# Side-chain swaps in a minibinder against a Clostridioides difficile STAS-like protein

The starting design was a 77-residue minibinder that sat against a STAS-like domain-containing protein from Clostridioides difficile, pairing its strands with the target's.

Target sequence: MWKIFRNKTIRKKIRTDIINSIKKGEKVIFDFNGVSIISNSFADECFGKILEEMELQTLVNNTEFKDTNDNIRIIIKSVLRKY

Starting binder: METREERIRRILARAVRVAREARRRGWQVLIVEPGPTGNEPDDLTLYFGPSTEESIRRMRRELRRALRRRDPEVRLN

Predicted complex (target, then binder):
């Protein structure tokens, strides 16, 4: 069923769920509609640390970041480049 | 200009549309909801789940409930 993650301390849980979906051969859309700003910490905990478990190419081929603004894209690219 | 109820309805329709696009492609969807004022870069709500029609209806219900409870006097563009 749908899982709801309402605060900062649950970011590892959502990261784990994303990783498990991709490992099962599922692909994921990340919908940022209406989101103006994210922190580097949020981006790293949710998306960057996925790269401790898989290659960048695997993540890129199985995900799509939708409706990100330019600032959000820069932050996401920055945290992914770190790995 | 847009009433609170119109805004909630618009957000819900958009979320359902994205989830149905994911369903057509055989994908899962993560919906990122901004904080109540839109200025909380660390306090975002995440909804993750399957894109079946049953799950989409449940997601819509839960998101509507969250939007109505969160800060009913504050409006986001």
């Amino acid at each position: 069923m749908w899982k709801i993650f309402r605060n900062k301390t649950i970011r590892k849980k959502i990261r784990t769920d994303i990783i498990n979906s991709i490992k099962k051969g599922e692909k994921v859309i990340f919908d940022f509609n209406g989101v103006s700003i994210i922190s580097n910490s949020f981006a790293d905990e949710c998306f960057g640390k996925i790269l401790e478990e898989m290659e960048l190419q695997t993540l890129v081929n199985n995900t799509e970041f939708k409706d990100t603004n330019d600032n959000i894209r820069i932050i996401i690219k920055s945290v992914l480049r770190k790995y | 200009m847009e009433t609170r109820e119109e805004r909630i309805r618009r957000i819900l329709a958009r979320a359902v549309r994205v989830a149905r696009e994911a369903r057509r492609r055989g994908w899962q969807v993560l919906i990122v909801e901004p904080g109540p004022t839109g200025n909380e870069p660390d306090d975002l709500t995440l909804y993750f789940g399957p894109s079946t029609e049953e799950s989409i209806r449940r997601m819509r219900r839960e998101l509507r409930r969250a939007l109505r409870r969160r800060d009913p006097e504050v409006r986001l563009n």

The binder's first strand ran alongside target Lys27 to Asp31, and its second alongside target Lys3 to Phe5. The loop between them reached target Arg11 and Ser39. The binder's first helix made salt bridges to target Asp31, Glu64 and Lys66, while its second lay near target Trp2 and Ile4.

All structures and binding changes here came from a computer model judging predicted interfaces, and none was measured. Each candidate was built on, and compared with, the best design up to that point, called the working design. Swaps always refer to the binder.

## The paired strands and their connecting loop

With p.Phe48Gln, predicted binding went down sharply. Binder Phe48, on the second strand, had shared backbone hydrogen bonding with target Lys3 and rested against target Ile14, Asp17 and Val28. With glutamine, the model could not place the binder reliably. A polar amide probably made a poor substitute for a ring covering mostly greasy surface.

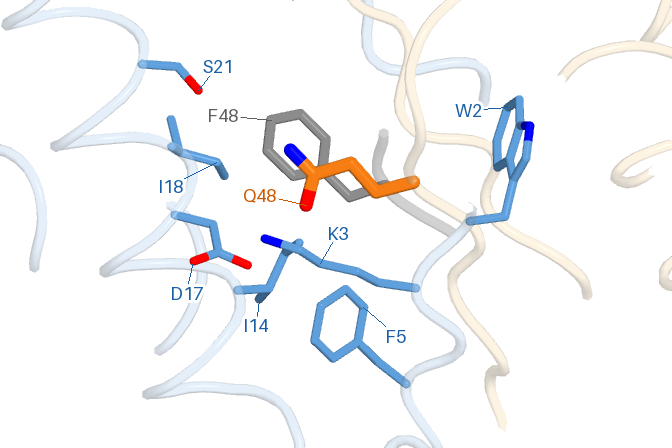
The p.Phe48Gln site with target Phe5, Ile14, Asp17 and Ile18; in close-ups the old side chain is gray, the new one orange and target residues blue. Each close-up shows one of several predicted models, with close polar atoms joined by dashes; only those that persist from model to model count as bonds in the text.

When p.Ala22Gly/p.Thr45Val was present, the binder's modelled hold loosened. In the first helix, binder Ala22 had only grazed target Ile29, and glycine made no lasting contact. On the second strand, binder Thr45 had leaned on target Arg6, whereas valine just brushed target Lys3. The binder's loop also lost backbone hydrogen bonds to target Arg11 and Ser39. Either swap could have been responsible.

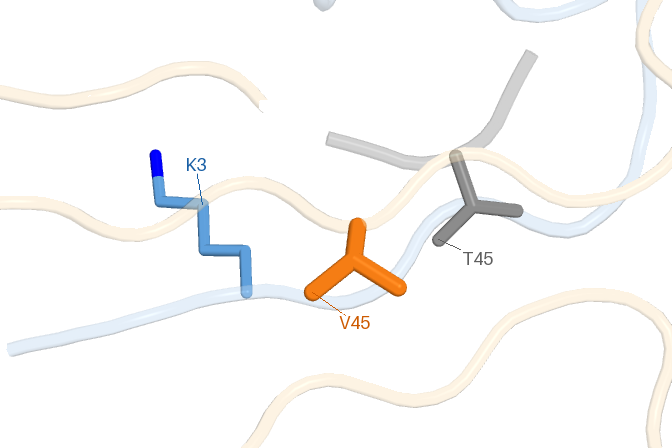
The p.Thr45Val site near target Lys3, with the old binder overlaid on the new pose.

In the first strand, p.Leu30Asn strongly disfavored predicted binding. Binder Leu30 had nestled against target Ile14, Phe30 and Phe47 while its backbone paired with target Ile29 and Asp31. Asparagine left no trustworthy pose, likely because burying an amide among those hydrophobic residues cost it its water and offered little in return.

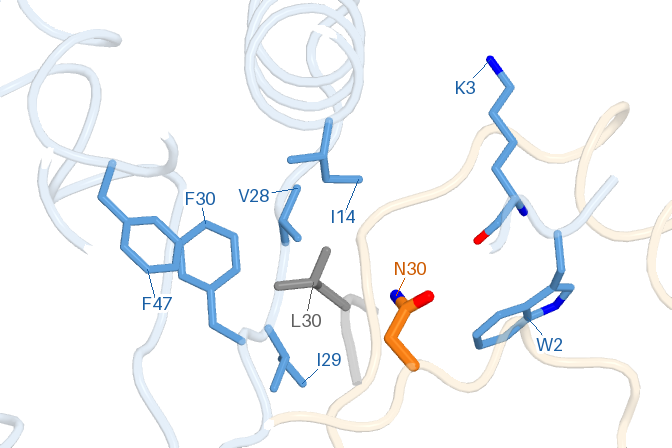
The p.Leu30Asn variant overlaid on the earlier pose, with target Ile14, Phe30 and Phe47.

For p.Val32Glu, computed binding fell steeply. Binder Val32 had continued the first strand's pairing at target Asp31 and sat against target Phe32 and Val35. The glutamate version found no convincing placement. A carboxylate plausibly clashed with this nonpolar patch, and it was also close to an acidic target residue.

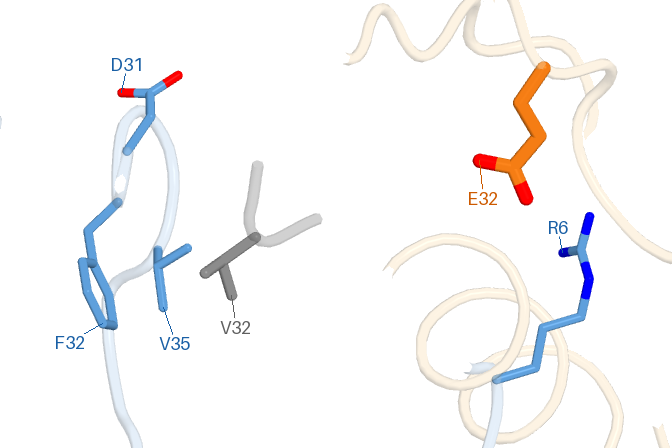
The p.Val32Glu variant overlaid on the earlier pose, with target Asp31, Phe32 and Val35.

Given p.Asp42Glu/p.Tyr47Asp, the predicted grip slackened greatly. In the loop, binder Asp42 had touched target Lys8, formed a salt bridge with target Arg11 and hydrogen bonded to target Ser39. Glutamate kept only backbone bonding, now with target Asn7. On the second strand, binder Tyr47 had covered target Trp2 and Ile4; aspartate retained Trp2, dropped Ile4 and bonded to the backbone of target Met1. The whole pose shifted, and the two swaps' effects could not be separated.

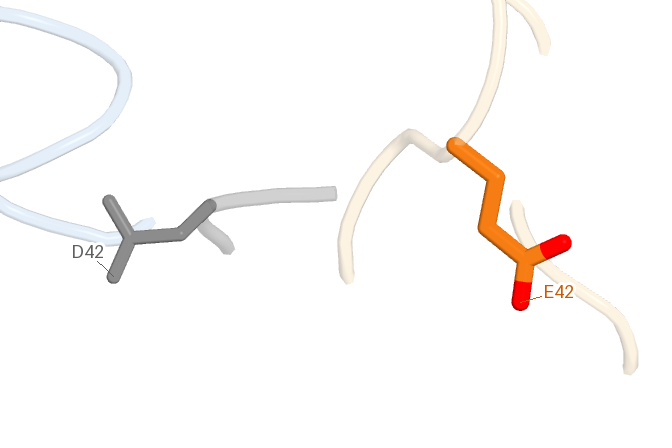
The p.Asp42Glu site, with the old binder overlaid on the new pose and no target residue close enough to draw.

Back on the first strand, p.Val32Gln weighed heavily against predicted binding. Valine's fit against target Phe32 and Val35 again gave way to an uncertain pose. Since glutamine is neutral, charge alone could not explain the glutamate result. The site seemed to prefer a compact, nonpolar side chain, and valine's branched shape also suits a strand.

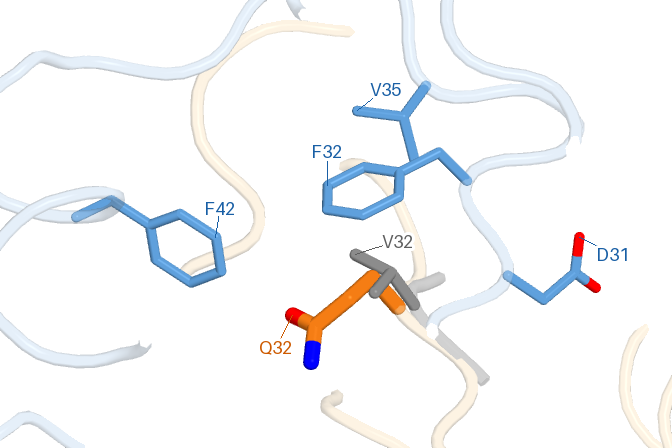
The p.Val32Gln site with target Asp31, Phe32, Val35 and Phe42.

## The target's N-terminal stretch and the nearby rim

With p.Arg58Met, predicted binding stayed about where it was. Position 58, on the binder's second helix, only skimmed target Met1 with either residue, so its charge apparently mattered little. The starting sequence remained the working design.

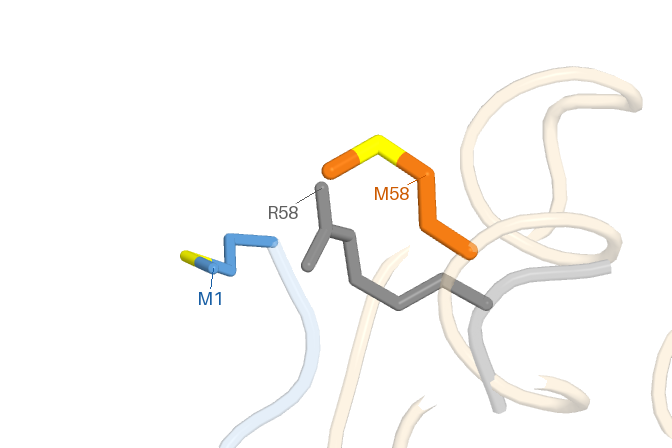
The p.Arg58Met site beside target Met1.

With p.Pro41Trp/p.Pro50Ile in place, the computed hold weakened. Both prolines were in binder loops. Pro41 had lain on target Ile37, Ile38 and Ser39, with backbone bonding to Ser39; tryptophan lost that bonding and the Ile38 contact. Pro50 had touched target Met1 and bonded through its backbone to target Trp2, and isoleucine hardly reached either. Proline's rigidity may have held these loops in shape, though neither swap was tried alone.

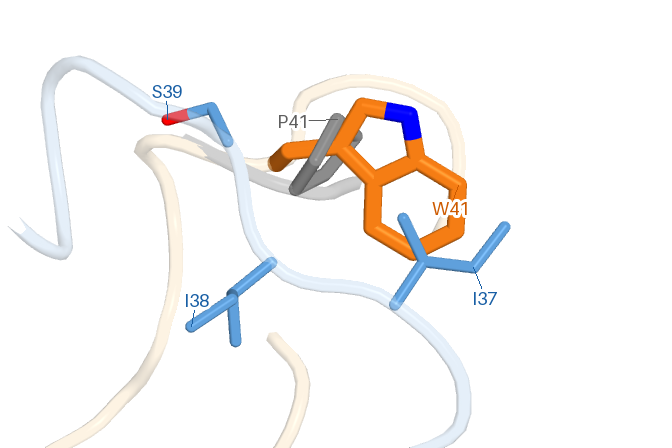
The p.Pro41Trp site with target Ile37, Ile38 and Ser39.

The pair p.Tyr47Phe/p.Met59Leu favored binding in the model. On the binder's second strand, Phe47 covered target Trp2 and Ile4 just as tyrosine had. On its second helix, Leu59 took over methionine's contact with target Trp2. Unchanged partners did not explain the gain, although shedding a hydroxyl and using a less flexible side chain could both suit a hydrophobic patch. The swaps entered the working design together.

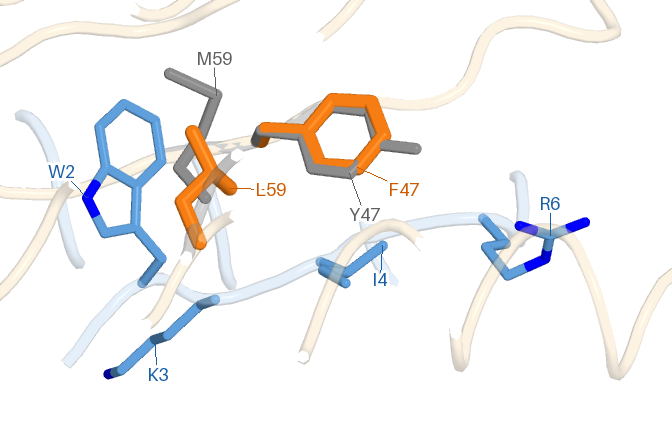
The p.Tyr47Phe/p.Met59Leu sites with target Trp2, Lys3, Ile4 and Arg6.

## Along the strands and the second helix

For p.Gln28Ala, computed binding was essentially unchanged. At the start of the first strand, binder Gln28 had rested on target Glu26 and Val28. Alanine gave up those contacts but preserved backbone pairing with target Lys27 and Ile29, suggesting that glutamine's side chain had added little. The swap was not kept.

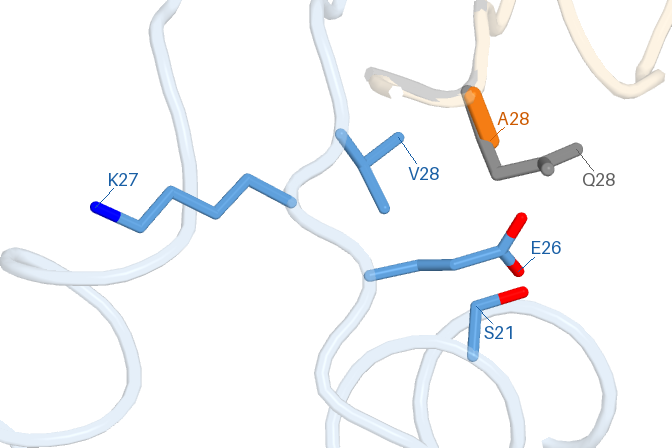
The p.Gln28Ala site with target Ser21, Glu26, Lys27 and Val28.

Once p.Gly49Tyr was introduced, the predicted hold loosened. Binder Gly49, on the second strand, had been at the edge of contact with target Met1 and Trp2. Tyrosine pressed onto Trp2, but binder Val29 lost its contact there and binder Pro50 lost its backbone bond to the same residue. Despite new polar contacts with target Arg11 and Ser21, the ring seemed to crowd an already occupied site.

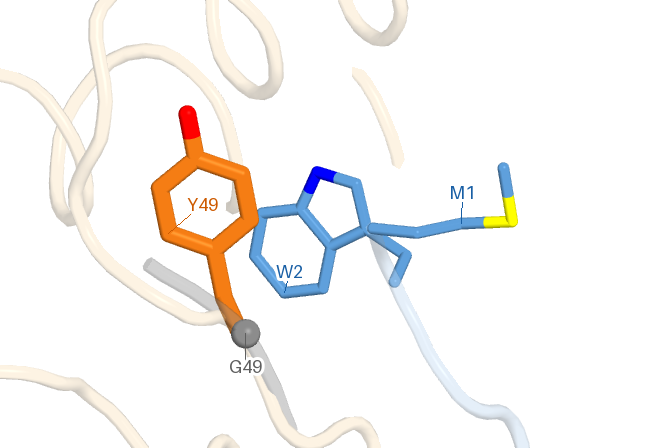
The p.Gly49Tyr site with target Met1 and Trp2.

In the same strand, p.Phe48Leu had a roughly neutral influence on predicted binding. Leucine kept the backbone pairing with target Lys3 and the contacts with target Ile14 and Asp17, losing the one phenylalanine now made with target Ile18. Taken with the glutamine result, this suggested a need for hydrophobic bulk, aromatic or otherwise. The working design retained Phe48.

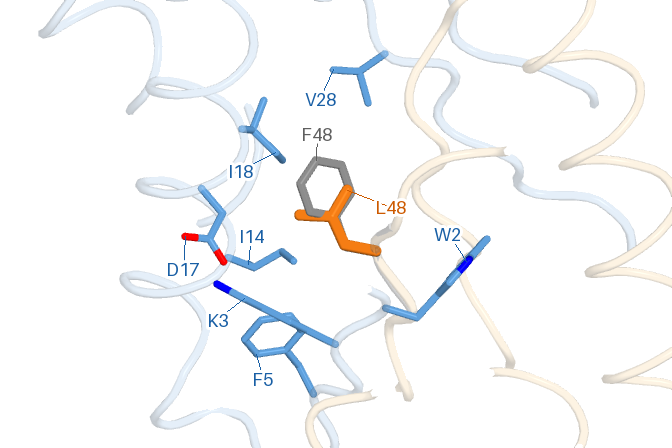
The p.Phe48Leu site with target Phe5, Ile14, Asp17 and Ile18.

With p.Leu63Phe, modelled binding went up. Neither residue at this position in the binder's second helix made lasting contact with the target. Elsewhere, binder Ile31 gained contact with target Asp31, binder Val74 bonded through its backbone to target Arg6, and binder Glu21 no longer sat close to the like-charged target Glu64. The larger ring may have acted indirectly by adjusting the binder's own packing. Phe63 joined the working design.

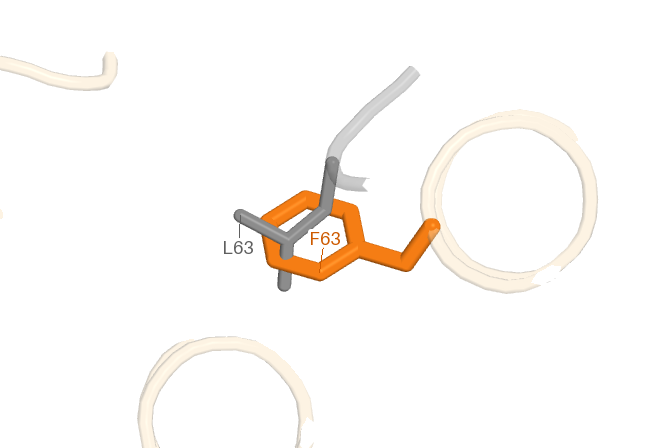
The p.Leu63Phe site, with the old binder overlaid on the new pose and no target residue near enough to show.

With p.Leu46Ile present, the computed grip held about steady. On the binder's second strand, both isomers paired with the backbone of target Phe5 and lay against target Phe5, Ile14 and Phe42. Binder Leu30 traded target Ile14 and Phe47 for Ile18, with little net effect. The pocket appeared to accept either shape, and Leu46 stayed.

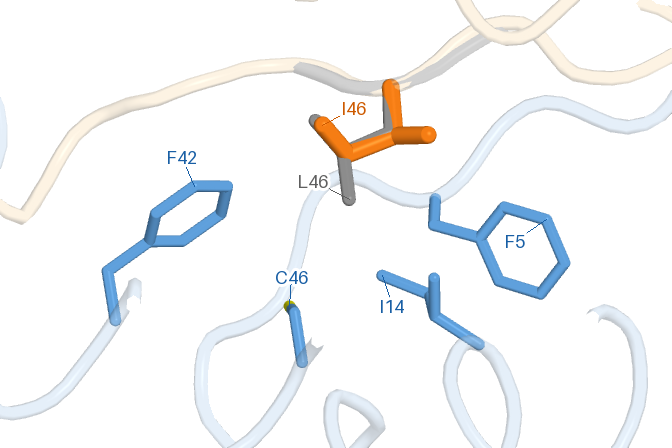
The p.Leu46Ile site with target Phe5, Ile14, Phe42 and Cys46.

## The first strand and the surrounding helices and loop

The combination p.Val32Tyr/p.Ser55Lys greatly disfavored predicted binding. Binder Val32 had fitted against target Phe32 and Val35, and binder Ser55, on the second helix, had hydrogen bonded to target Trp2. No dependable pose remained. A bulky tyrosine was a plausible cause, given the earlier results at position 32, but lysine could also have contributed.

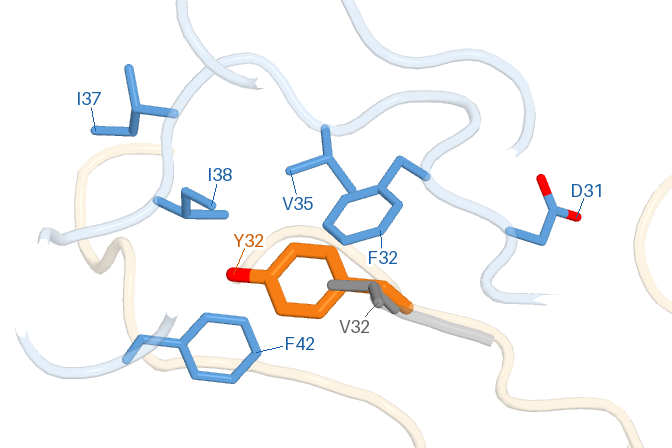
The p.Val32Tyr site with target Asp31, Phe32, Val35 and Ile38.

For p.Gln28Ala/p.Thr45Tyr, predicted binding went down. Binder Ala28 kept the strand pairing but lacked the hydrogen bond glutamine had by then formed with target Ser21. Binder Tyr45 lay on target Arg6, which threonine had only skimmed in the working design. Meanwhile, backbone bonds from binder Val74 to target Arg6 and from binder Asp42 to target Arg11 disappeared. Alanine alone had been neutral in an earlier working design, making tyrosine the likelier cause.

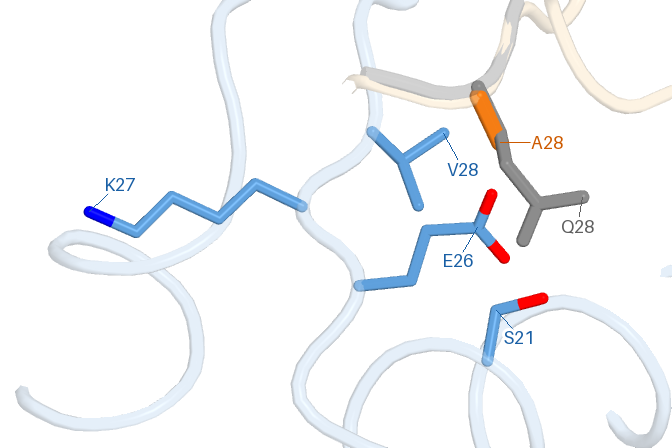
The p.Gln28Ala site with target Ser21, Glu26, Lys27 and Val28.

With p.Ala19Leu/p.Leu59Glu installed, the modelled hold loosened severely. On the binder's first helix, Leu19 reached target Trp2, which alanine had scarcely touched. On the second, Glu59 largely withdrew from Trp2, where leucine had been seated. Binder Val29 lost its Trp2 contact as well. Crowding from Leu19, a charge beside the indole ring, or both could have disrupted this cluster.

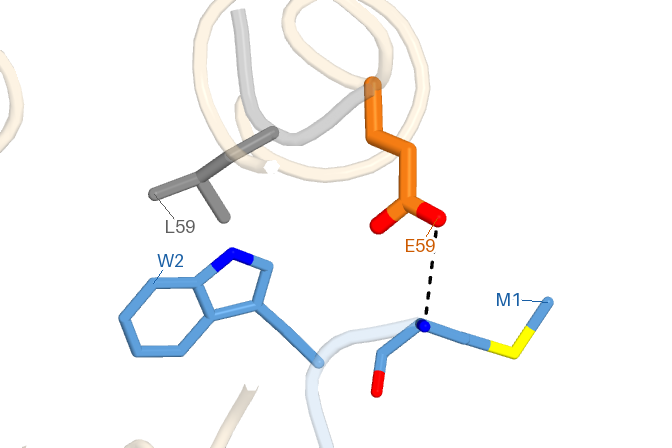
The p.Leu59Glu site with target Met1 and Trp2.

Together, p.Arg17Lys/p.Asp42Ser strongly disfavored computed binding. Binder Arg17, on the first helix, had made only glancing contact with target Asn33, and lysine made none that persisted. Binder Ser42 lost aspartate's contacts with target Lys8, Arg11 and Ser39, and binder Pro41 lost its backbone bond to Ser39. That pattern pointed toward the loop, where an acid suited the basic neighbors, although the swap was not isolated.

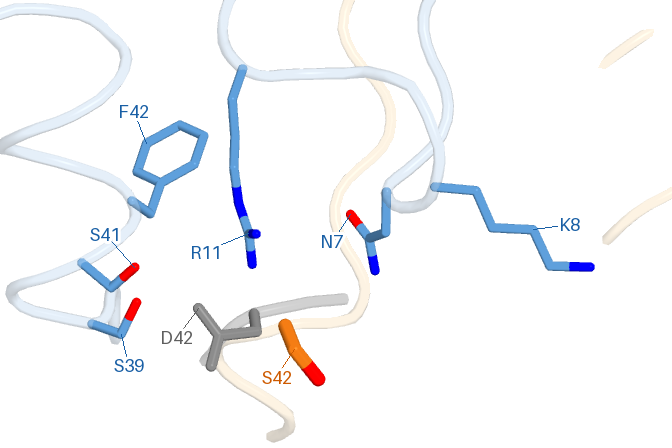
The p.Asp42Ser site with target Lys8, Arg11 and Ser39.

With p.Gln28Asn, predicted binding rose. Binder Asn28 preserved the pairing with target Lys27 and Ile29 and the hydrogen bond to target Ser21, while adding one to target Glu26. Farther away, binder Asn77 bonded to the backbone of target Ile4. Since alanine had been tolerated, the shorter amide probably supplied an optional but better-placed polar contact. It was carried into the working design.

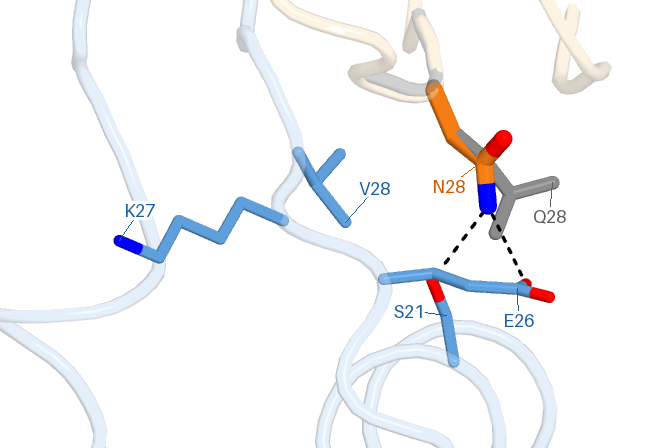
The p.Gln28Asn site with target Ser21, Glu26, Lys27 and Val28.

## The complete interface

The best design overall carried p.Gln28Asn/p.Tyr47Phe/p.Met59Leu/p.Leu63Phe. It was predicted to bind far better than the starting design, with a confidently modelled interface.

Final binder: METREERIRRILARAVRVAREARRRGWNVLIVEPGPTGNEPDDLTLFFGPSTEESIRRLRREFRRALRRRDPEVRLN

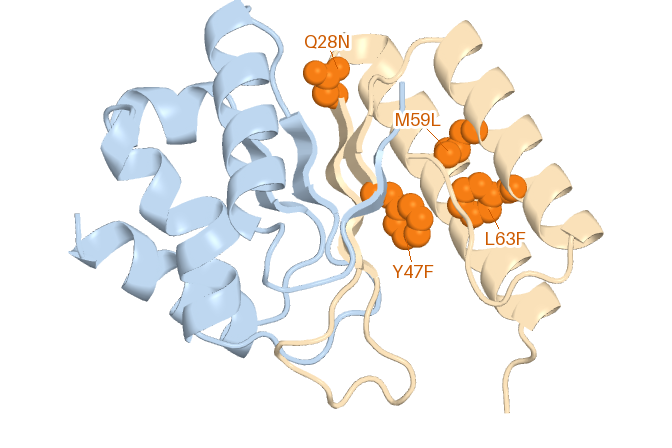
The whole final complex, with the target pale blue, the binder pale orange and side chains that differ from the start as orange spheres.

The predictions favored a binder that paired strands with target Lys3 to Phe5 and Lys27 to Asp31, with hydrophobic side chains filling the surface between. That meant leucine at binder position 30, compact valine at 32, leucine or isoleucine at 46, and phenylalanine or leucine at 48. Around target Trp2 and Ile4, they favored binder Phe47 and Leu59 as a pair, with glycine left at 49 and Phe63 behind the interface.

At the edges, the model preferred binder Asn28 toward target Ser21 and Glu26. Binder Asp42 near target Lys8 and Arg11, Thr45, and the prolines at 41 and 50 also looked worth keeping, though that evidence came from paired swaps. The predictions argued most clearly against polar side chains at binder positions 30, 32 and 48, and against added bulk that displaced existing contacts around target Trp2.